# Shaping a minibinder for the putative N-acetyltransferase YsnE

The binding site on YsnE, a putative N-acetyltransferase, poses a mixed chemical problem. Hydrophobic side chains lie among charged residues and backbone groups able to form hydrogen bonds. A binder must cover the oily surfaces while compensating the polar groups it takes away from water.

Target sequence: MPARATDTPYRIIPADPKGPDATALLSASHALMQSLFPPEDNFFLDIDALCAPDIRFFVAMEGTTCLGTGALALRDGYGEVKSMFVDEVARGRGMADAILRRIEGEARSLGLAALKLETGNVLHAAHRLYARHGFTPCGPFGDYPNSPSSIFMEKAL

Starting minibinder, 89 residues: MSFKEKVEKALREKFEDEELYEIGLSAFKEFLKEELGIDYGDELGEDQEIVVWALKRNLELMNDGETIEDVLEKVYKFFKEAKSKEFSR

In silico complex, binder last:
């Protein structure tokens, strides 16, 4: 018998964005974003784009249940954090932290010099997540517009 | 600007008619108290920032035939999701 109280950590593993676990969660996340933000404020990658060779896609699993996603998109000189989402039932348990640590580990193993991301200006829980992982504000990068609804953050690796 | 000032500015920008503005402001105050449990005051904390952003956006996108109550329902949904979210766009 296990000697500890059941401390069942979720697993953060590479996954196929078109797999049944990931597809349902991504569709829910995208529908939510579309309901909350107008099109010009939505920058998420669709599922086909997440399957591209420049994407490292991860899921957070608890047993057989997929409860979170996150992706590393390989850019010119840096990695971009994309598609971070945690199911409502799993929030407040450090799952987003674990996904972000997995993404950072992947970026370091690939020799990337930095991580960058965009998030909504009023999404304060996301801001706190990234800040406690060492991200700091930066200007727009890549093809992102300089939108007042966006916050851009970066972390040197 | 204070929370009150931001709300009133957003409503004034949408409703030039004084009667419509007063109806909108009254509905908003009731919504804020009854549905969100947030005081209508000067404090501009994180909750107030979410509400102001959502209100301004949904007033800008308000279709002909929509009411202030339709707008406030969208603000409610946004607030509940933004409060609990660990997500990126």
């Amino acid at each position: 018998m296990p000697a500890r109280a059941t401390d069942t950590p979720y697993r953060i593993i590479p996954a196929d964005p078109k797999g049944p676990d990931a597809t349902a969660l991504l569709s829910a996340s995208h529908a939510l974003m579309q309901s909350l933000f107008p099109p010009e404020d939505n920058f998420f990658l669709d599922i086909d784009a997440l399957c591209a060779p420049d994407i490292r896609f991860f899921v957070a699993m608890e047993g057989t249940t997929c409860l979170g996603t996150g992706a590393l998109a390989l850019r010119d000189g840096y990695g971009e954090v994309k598609s971070m989402f945690v199911d409502e039932v799993a929030r407040g348990r450090g799952m987003a932290d674990a996904i972000l640590r997995r993404i950072e580990g992947e970026a370091r193993s690939l020799g990337l010099a930095a991580l960058k991301l965009e998030t909504g200006n009023v999404l304060h829980a996301a801001h706190r997540l990234y800040a406690r992982h060492g991200f700091t504000p930066c200007g727009p990068f890549g093809d992102y517009p300089n939108s007042p609804s966006s916050i851009f953050m970066e972390k040197a690796l | 600007m204070s929370f009150k000032e931001k709300v009133e500015k957003a409503l004034r920008e949408k409703f030039e008619d004084e009667e419509l503005y007063e109806i909108g402001l009254s509905a908003f105050k009731e919504f804020l108290k009854e549905e969100l449990g947030i005081d209508y005051g000067d404090e501009l904390g994180e909750d107030q920032e979410i509400v102001v952003w959502a209100l301004k956006r949904n007033l800008e996108l308000m279709n002909d035939g929509e009411t202030i109550e339709d707008v406030l329902e969208k603000v409610y949904k946004f607030f509940k999701e933004a409060k609990s979210k660990e997500f990126s766009r």

All structures and binding outcomes here are computed predictions rather than measurements. The starting binder meets the target through helix 3, helix 4 and a C-terminal loop. Each design makes replacements in the incumbent, the best binder so far.

## Design 1: p.Glu49Ser, p.Ser84Met, p.Arg89Phe

Q: Is predicted binding lower or higher after these three replacements?

A: Lower. In the starting binder, Glu49 in helix 3 hydrogen-bonds to target His124, Ser84 in helix 4 bonds to target Arg91, and terminal Arg89 forms a salt bridge with target Glu118. The variant cannot be placed reliably, so its contacts are unknown and no single replacement can be blamed.

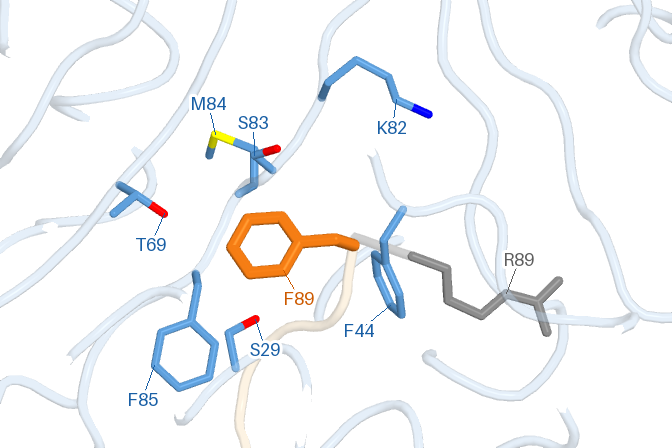
Position 89 in p.Arg89Phe, with the old side chain gray, the new one orange and target residues including Phe44, Lys82 and Met84 blue. In every panel, a dashed line is a polar contact in that particular model; the text follows the consensus of the predictions, so the two can differ.

## Design 2: p.Lys85Ala

Q: Does p.Lys85Ala gain or lose predicted affinity compared with the incumbent?

A: It gains. The binder's loop residue Lys85 lies against target Leu32 and Arg91, bringing positive charges together. Alanine instead touches target Leu123 and makes a backbone hydrogen bond with target Ala126. Removing charge and bulk probably lets the loop settle. This design becomes the incumbent.

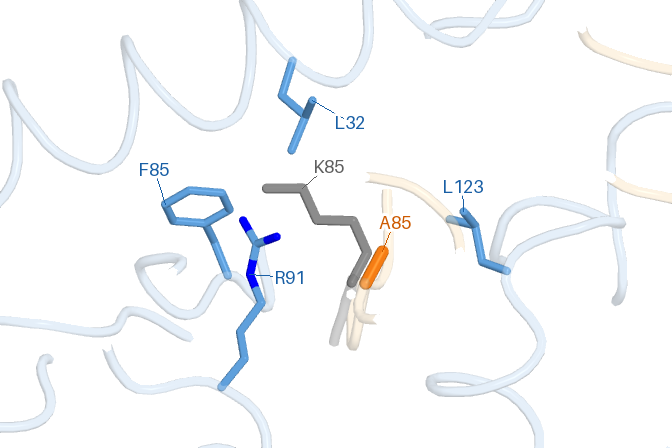
The p.Lys85Ala site with target Leu32, Phe85, Arg91 and Leu123.

## Design 3: p.Glu46Ser

Q: What is the expected affinity change for p.Glu46Ser?

A: A decrease. Glu46, in binder helix 3, rests against target His124 and pairs with target Arg128. Serine keeps the histidine contact but, being short and neutral, loses the salt bridge, which likely explains the decline.

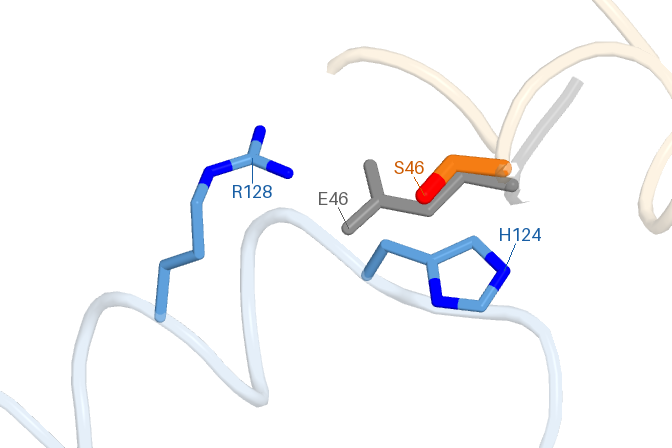
The p.Glu46Ser site with target His124 and Arg128.

## Design 4: p.Ile50Lys, p.Glu86Asp, p.Phe87Asp

Q: Is modelled binding lower or higher after these replacements?

A: Lower. Lys50 in binder helix 3 adds hydrogen bonds to target Val122 and His124, but the binder shifts. In its loop, Asp86 loses the salt bridge to target Arg132, while Asp87 gives up packing with target Leu32, Phe85 and Leu123 and backbone bonds to target Thr119 and Tyr130. These losses may together outweigh the gains.

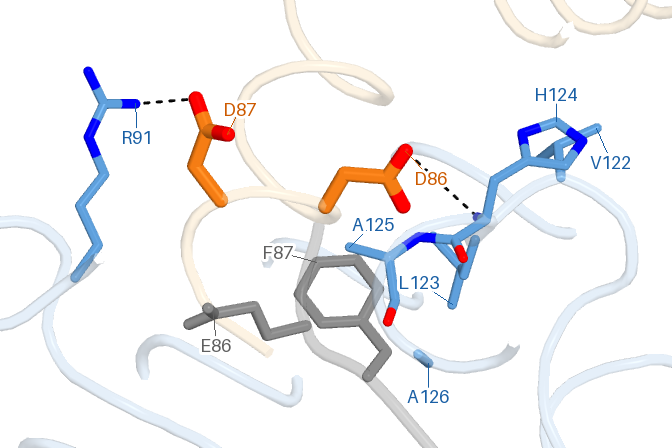
The p.Glu86Asp and p.Phe87Asp sites, old binder overlaid on the new pose, with target Arg91, Leu123 and His124.

## Design 5: p.Glu46Trp, p.Phe87Met

Q: Does this pair gain or lose predicted affinity against the incumbent?

A: It loses. Binder Trp46 still meets target His124 but cannot form a salt bridge with target Arg128. Binder Met87 preserves much of phenylalanine's hydrophobic packing. The missing charge pair is the likelier cause, as in design 3, though this comparison alone cannot separate the replacements.

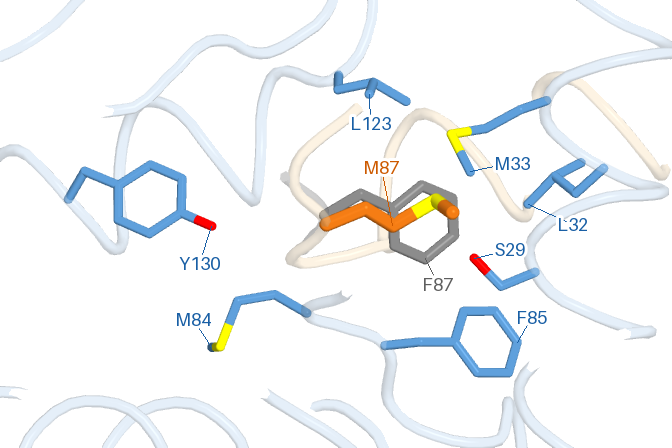
The p.Phe87Met site with target Leu32, Met33, Phe85 and Leu123.

## Design 6: p.Glu46Asp, p.Glu86Asp

Q: What affinity change is expected from shortening both acids?

A: A decrease. Binder Asp46 retains the salt bridge to target Arg128, whereas binder Asp86 loses target Arg132 and Ala125. Neighbouring loop residues also lose backbone bonds to target Ala126 and Tyr130. This suggests that reach matters at position 86, although neither replacement is tested alone.

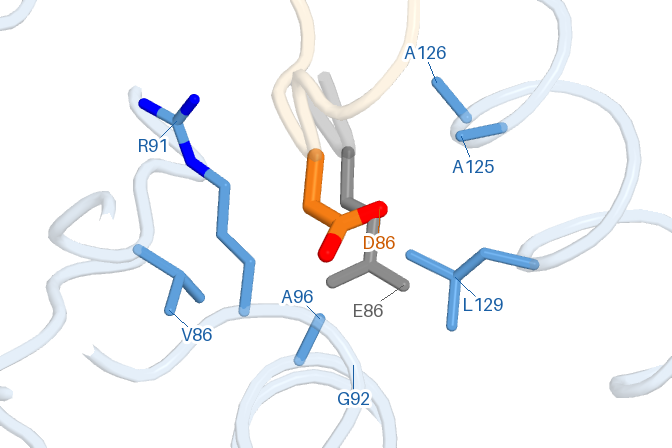
The p.Glu86Asp site with target Ala96, Ala125 and Leu129.

## Design 7: p.Phe87Tyr

Q: Is predicted binding lower or higher after p.Phe87Tyr?

A: Neither; essentially the same. The binder's tyrosine trades contacts with target Leu32, Phe85 and Arg91 for target Met33, and still touches target Leu123. Its backbone bonds to target Thr119 and Tyr130 persist, so the precise ring contacts may matter little. The incumbent keeps Phe87.

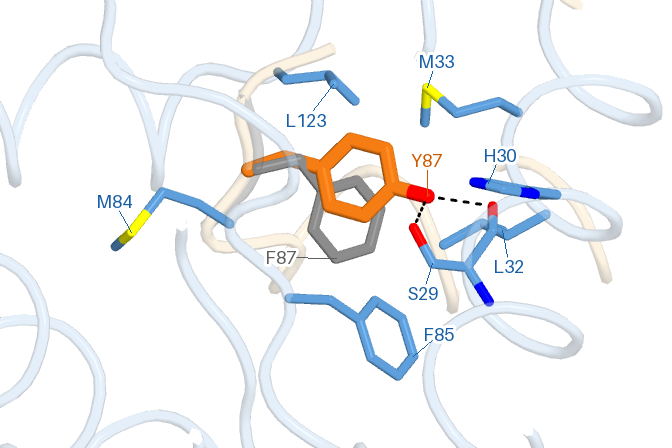
The p.Phe87Tyr site with target Leu32, Met33 and Leu123.

## Design 8: p.Trp53Asn, p.Phe78Ala

Q: Does this variant gain or lose computed affinity relative to the incumbent?

A: It loses. Trp53 in binder helix 3 covers target Phe37, Asn121, Val122 and Ser149, while asparagine finds no lasting partner. In helix 4, Ala78 keeps phenylalanine's contact with target Leu36 but loses target Val122. Removing both rings probably leaves this largely hydrophobic patch poorly covered.

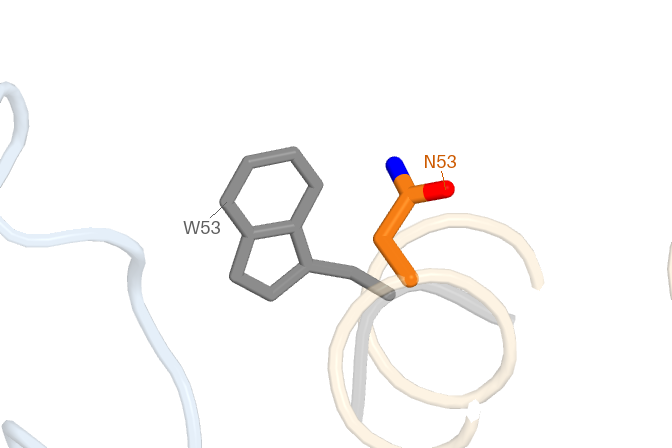
The p.Trp53Asn site, old binder overlaid on the new pose, with no target residue near enough to draw.

## Design 9: p.Phe87Met

Q: What is the expected affinity change for p.Phe87Met alone?

A: None to speak of. Flexible, hydrophobic methionine keeps contact with target Leu32, Phe85 and Leu123 and adds target Met33. The incumbent stays, and the result points to p.Glu46Trp as the liability in design 5.

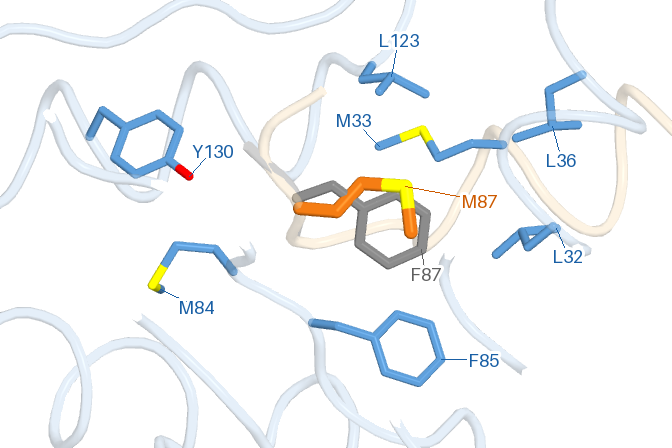
The p.Phe87Met site with target Leu32, Met33, Phe85 and Leu123.

## Design 10: p.Arg89Thr

Q: Is modelled binding lower or higher after p.Arg89Thr?

A: Neither; about the same. Binder Arg89 pairs with target Glu118 and hydrogen-bonds to target Asp41, Ser149 and Ser150. Threonine loses much of this network, but hydrogen-bonds to target Glu118 and nestles against target Met33, Phe43 and Phe44. The contacts do not fully explain why that suffices. Arg89 stays.

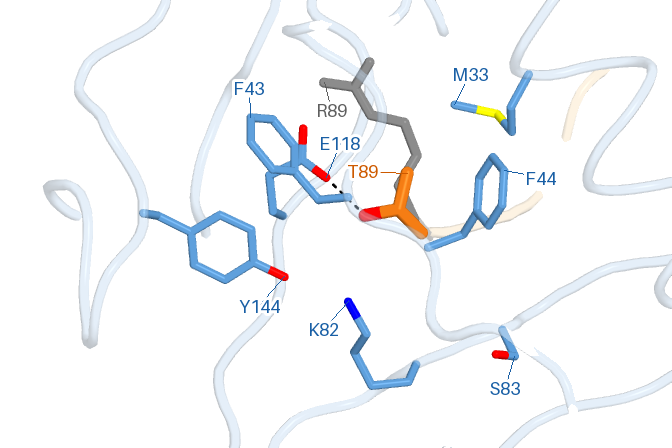
The p.Arg89Thr site with target Met33, Phe43, Phe44 and Glu118.

## Design 11: p.Trp53Ser, p.Arg57Met, p.Glu81Gln

Q: Does this trio gain or lose predicted affinity against the incumbent?

A: It gains. Binder Ser53 only grazes the target, but Met57, a turn along helix 3, spreads across target Ser35, Leu36, Phe37 and Pro38, where arginine meets only the proline. In helix 4, Gln81 removes a negative charge near target Glu88 and exchanges the salt bridge with target Arg91 for a backbone hydrogen bond.

New packing and reduced repulsion may together outweigh the lost tryptophan. All three replacements enter the incumbent, their separate effects unknown.

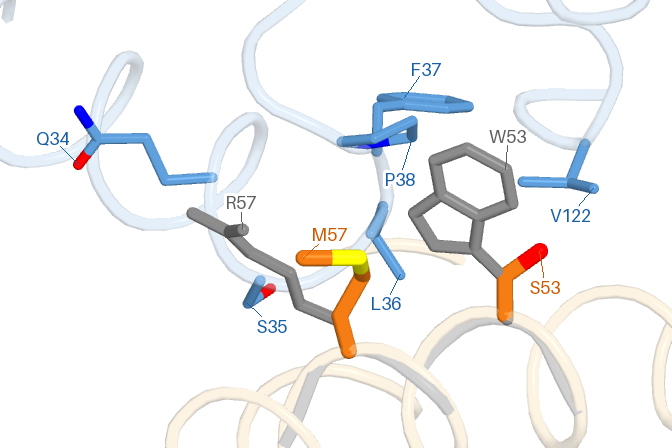
The p.Arg57Met and p.Trp53Ser sites, old binder overlaid on the new pose, with target Ser35, Leu36, Phe37 and Pro38.

## Design 12: p.Phe78Gln, p.Phe87Leu, p.Arg89Tyr

Q: What affinity change is expected for this combination?

A: A large decrease. Binder Gln78 and Leu87 both lose contact with target Leu32. Binder Tyr89 bonds to target Asn42 but forfeits the salt bridge to target Glu118 and bonds to target Ser149 and Ser150. Binder Ser88 also loses bonds to the target backbone. The cost may be shared between poorer packing and a loosened loop.

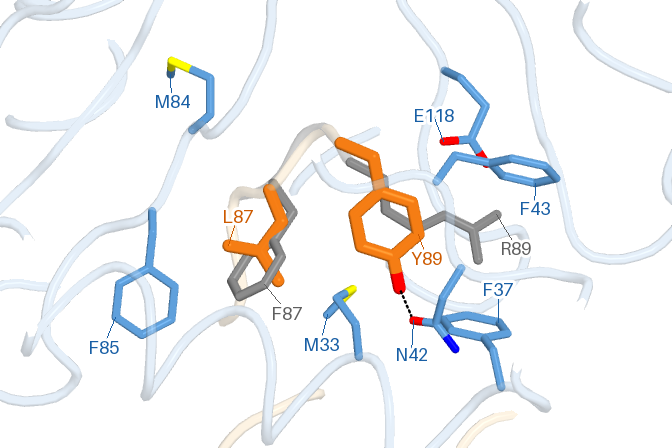
The p.Arg89Tyr and p.Phe87Leu sites with target Met33, Asn42, Phe85 and Glu118.

## Design 13: p.Phe78Tyr, p.Ala82Trp, p.Arg89Trp

Q: Is predicted binding lower or higher with these aromatic replacements?

A: Lower. In binder helix 4, Tyr78 keeps its partners, and Trp82 adds contacts with target Leu32 and Ser35. Binder Trp89 packs broadly but lacks arginine's salt bridge and its bonds to target Ser149 and Ser150. Since threonine tolerates those losses, added bulk may be at fault, but the contacts do not settle it.

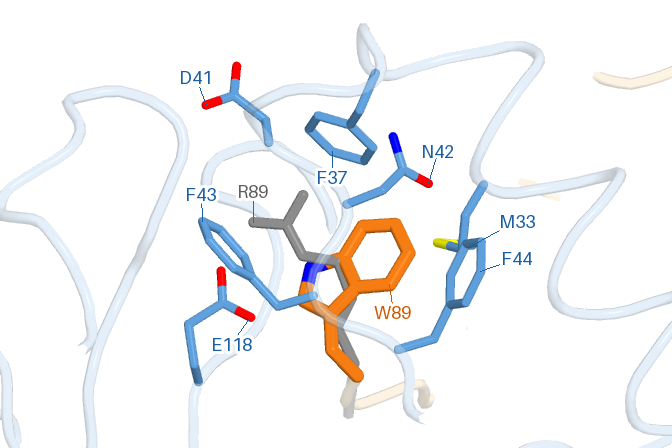
The p.Arg89Trp site with target Phe37, Phe43, Phe44 and Glu118.

## Design 14: p.Ala85Trp

Q: Does p.Ala85Trp gain or lose modelled affinity compared with the incumbent?

A: It loses heavily. Tryptophan keeps the backbone bond to target Ala126 and reaches target Leu32, Met33 and Phe85. However, binder Gln81 loses its bond to target Arg91, and binder Ala82 leaves target Leu36. The large ring probably displaces its neighbours.

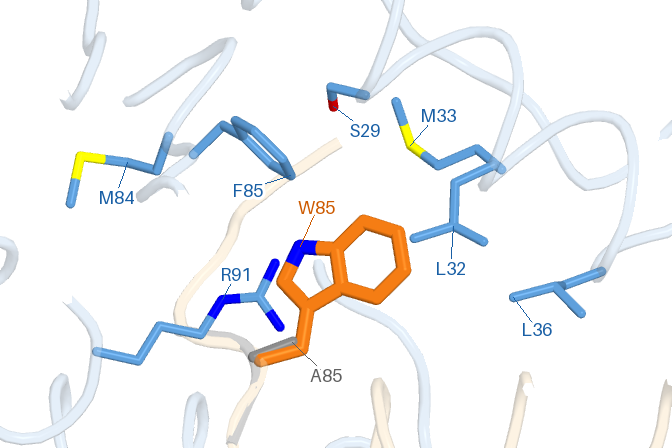
The p.Ala85Trp site with target Leu32, Met33 and Phe85.

## Design 15: p.Lys83Val, p.Glu86Leu

Q: What is the expected affinity change for this pair?

A: A large decrease. In the incumbent, Lys83 of helix 4 only brushes target Ala125, while Glu86 lies along target Ala96, Ala125 and Leu129 and pairs with target Arg132. Leucine cannot supply that charge, and valine tends to suit helices poorly. Both explanations are tentative, since the variant has no dependable modelled position.

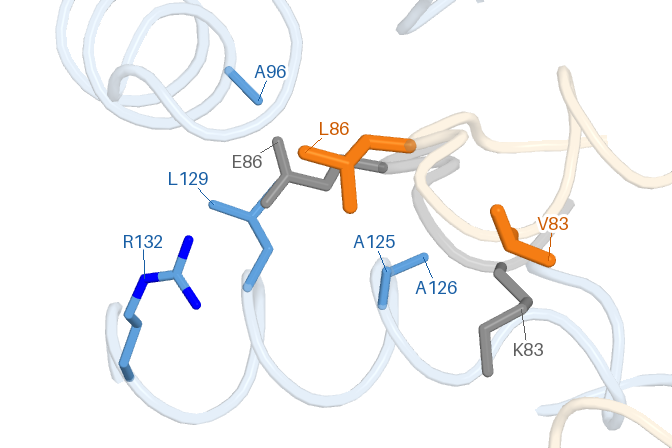
The p.Glu86Leu and p.Lys83Val sites with target Ala96, Ala125, Leu129 and Arg132.

## Design 16: p.Phe87Tyr

Q: Is computed binding lower or higher after p.Phe87Tyr in the present incumbent?

A: Neither; essentially unchanged. Tyrosine loses target Ser29 and Leu32 but retains target Met33, Phe85 and Leu123, along with its backbone bonds. The added hydroxyl again seems to offer no advantage and is not carried forward.

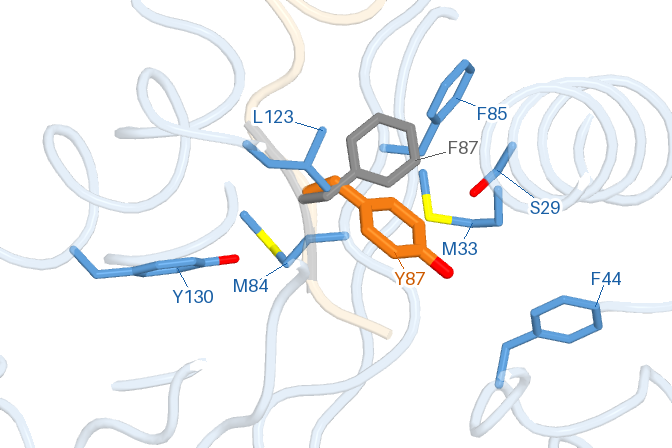
The p.Phe87Tyr site with target Met33, Phe85, Leu123 and Tyr130.

## Design 17: p.Ala85Leu

Q: Does p.Ala85Leu gain or lose predicted affinity against the incumbent?

A: It loses. Leucine gains contacts with target Leu32, Phe85, Arg91 and Leu123, while binder Phe87 loses target Ser29, Leu32 and Phe85. The two binder side chains appear to compete for space. With lysine and tryptophan also trailing alanine, small size seems to suit position 85.

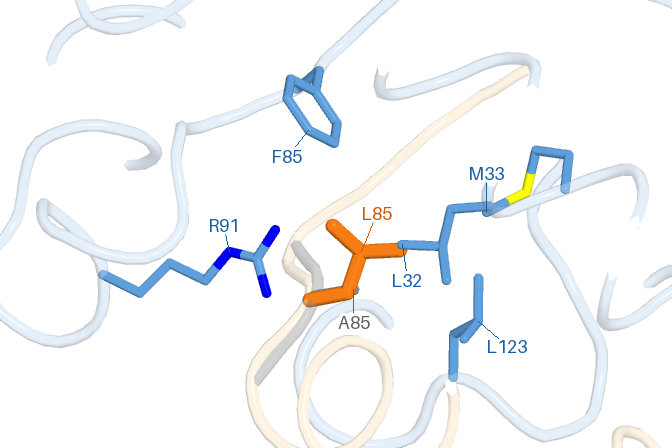
The p.Ala85Leu site with target Leu32, Phe85, Arg91 and Leu123.

## Design 18: p.Phe87Ala, p.Ser88Thr

Q: What affinity change is expected for these adjacent loop replacements?

A: A large increase. Binder Ala87 sheds the ring's packing but keeps its backbone bond to target Thr119. Binder Thr88, like serine, touches target Val81 and Met84 and bonds to the backbone of target Ser83 and Met84. It adds a backbone-to-backbone bond with that methionine, and binder Arg89 gains packing against target Asp41, Thr119 and Gly120.

Less bulk beside a branched, less flexible residue may seat the loop better, though the contacts do not clearly explain so large a gain. Both replacements are kept, and neither can take sole credit.

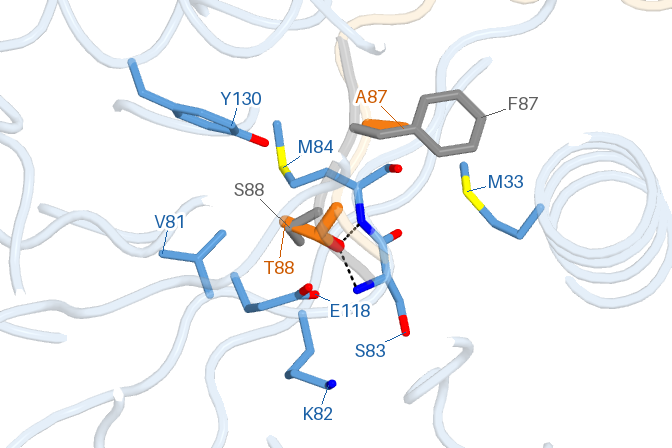
The p.Ser88Thr and p.Phe87Ala sites with target Val81, Ser83, Met84 and Tyr130.

## The final incumbent

Design 18 is the best overall, with predicted binding far better than the start. It carries p.Trp53Ser, p.Arg57Met, p.Glu81Gln, p.Lys85Ala, p.Phe87Ala and p.Ser88Thr, and its interface is modelled with confidence.

Final sequence: MSFKEKVEKALREKFEDEELYEIGLSAFKEFLKEELGIDYGDELGEDQEIVVSALKMNLELMNDGETIEDVLEKVYKFFKQAKSAEATR

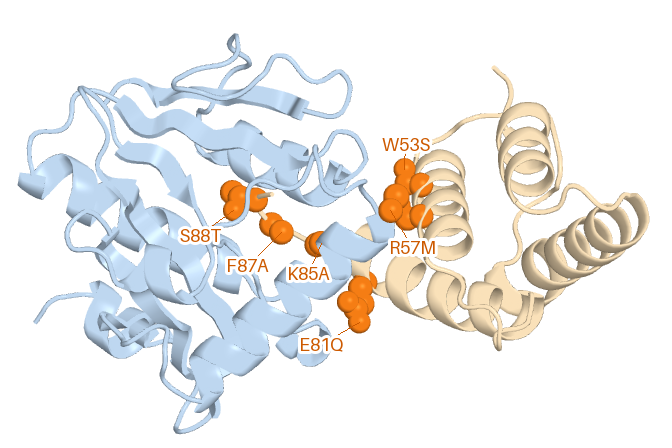
The whole final complex, with the target pale blue, the binder pale orange and side chains that differ from the start as orange spheres.

## What YsnE wants from a binder

The predictions favor a terminal loop that hydrogen-bonds closely to the target backbone. Binder position 85 does best with alanine, and Ala87 with Thr88 is the preferred pairing. Arg89 makes an extensive network around target Glu118, although threonine does about as well in the one setting tested.

They also favor glutamate at binder positions 46 and 86, facing target Arg128 and Arg132; only position 46 has support from a single replacement. Hydrophobic Met57 and Phe78 on the binder cover the target surface from Leu32 to Pro38, accompanied by small Ser53 and neutral Gln81.

The modelled outcomes argue against bulk at binder position 85, removing either glutamate's charge or shortening both, and stripping the rings from positions 53 and 78 together. Aromatics at position 89 also warrant caution, though they appear only alongside other replacements.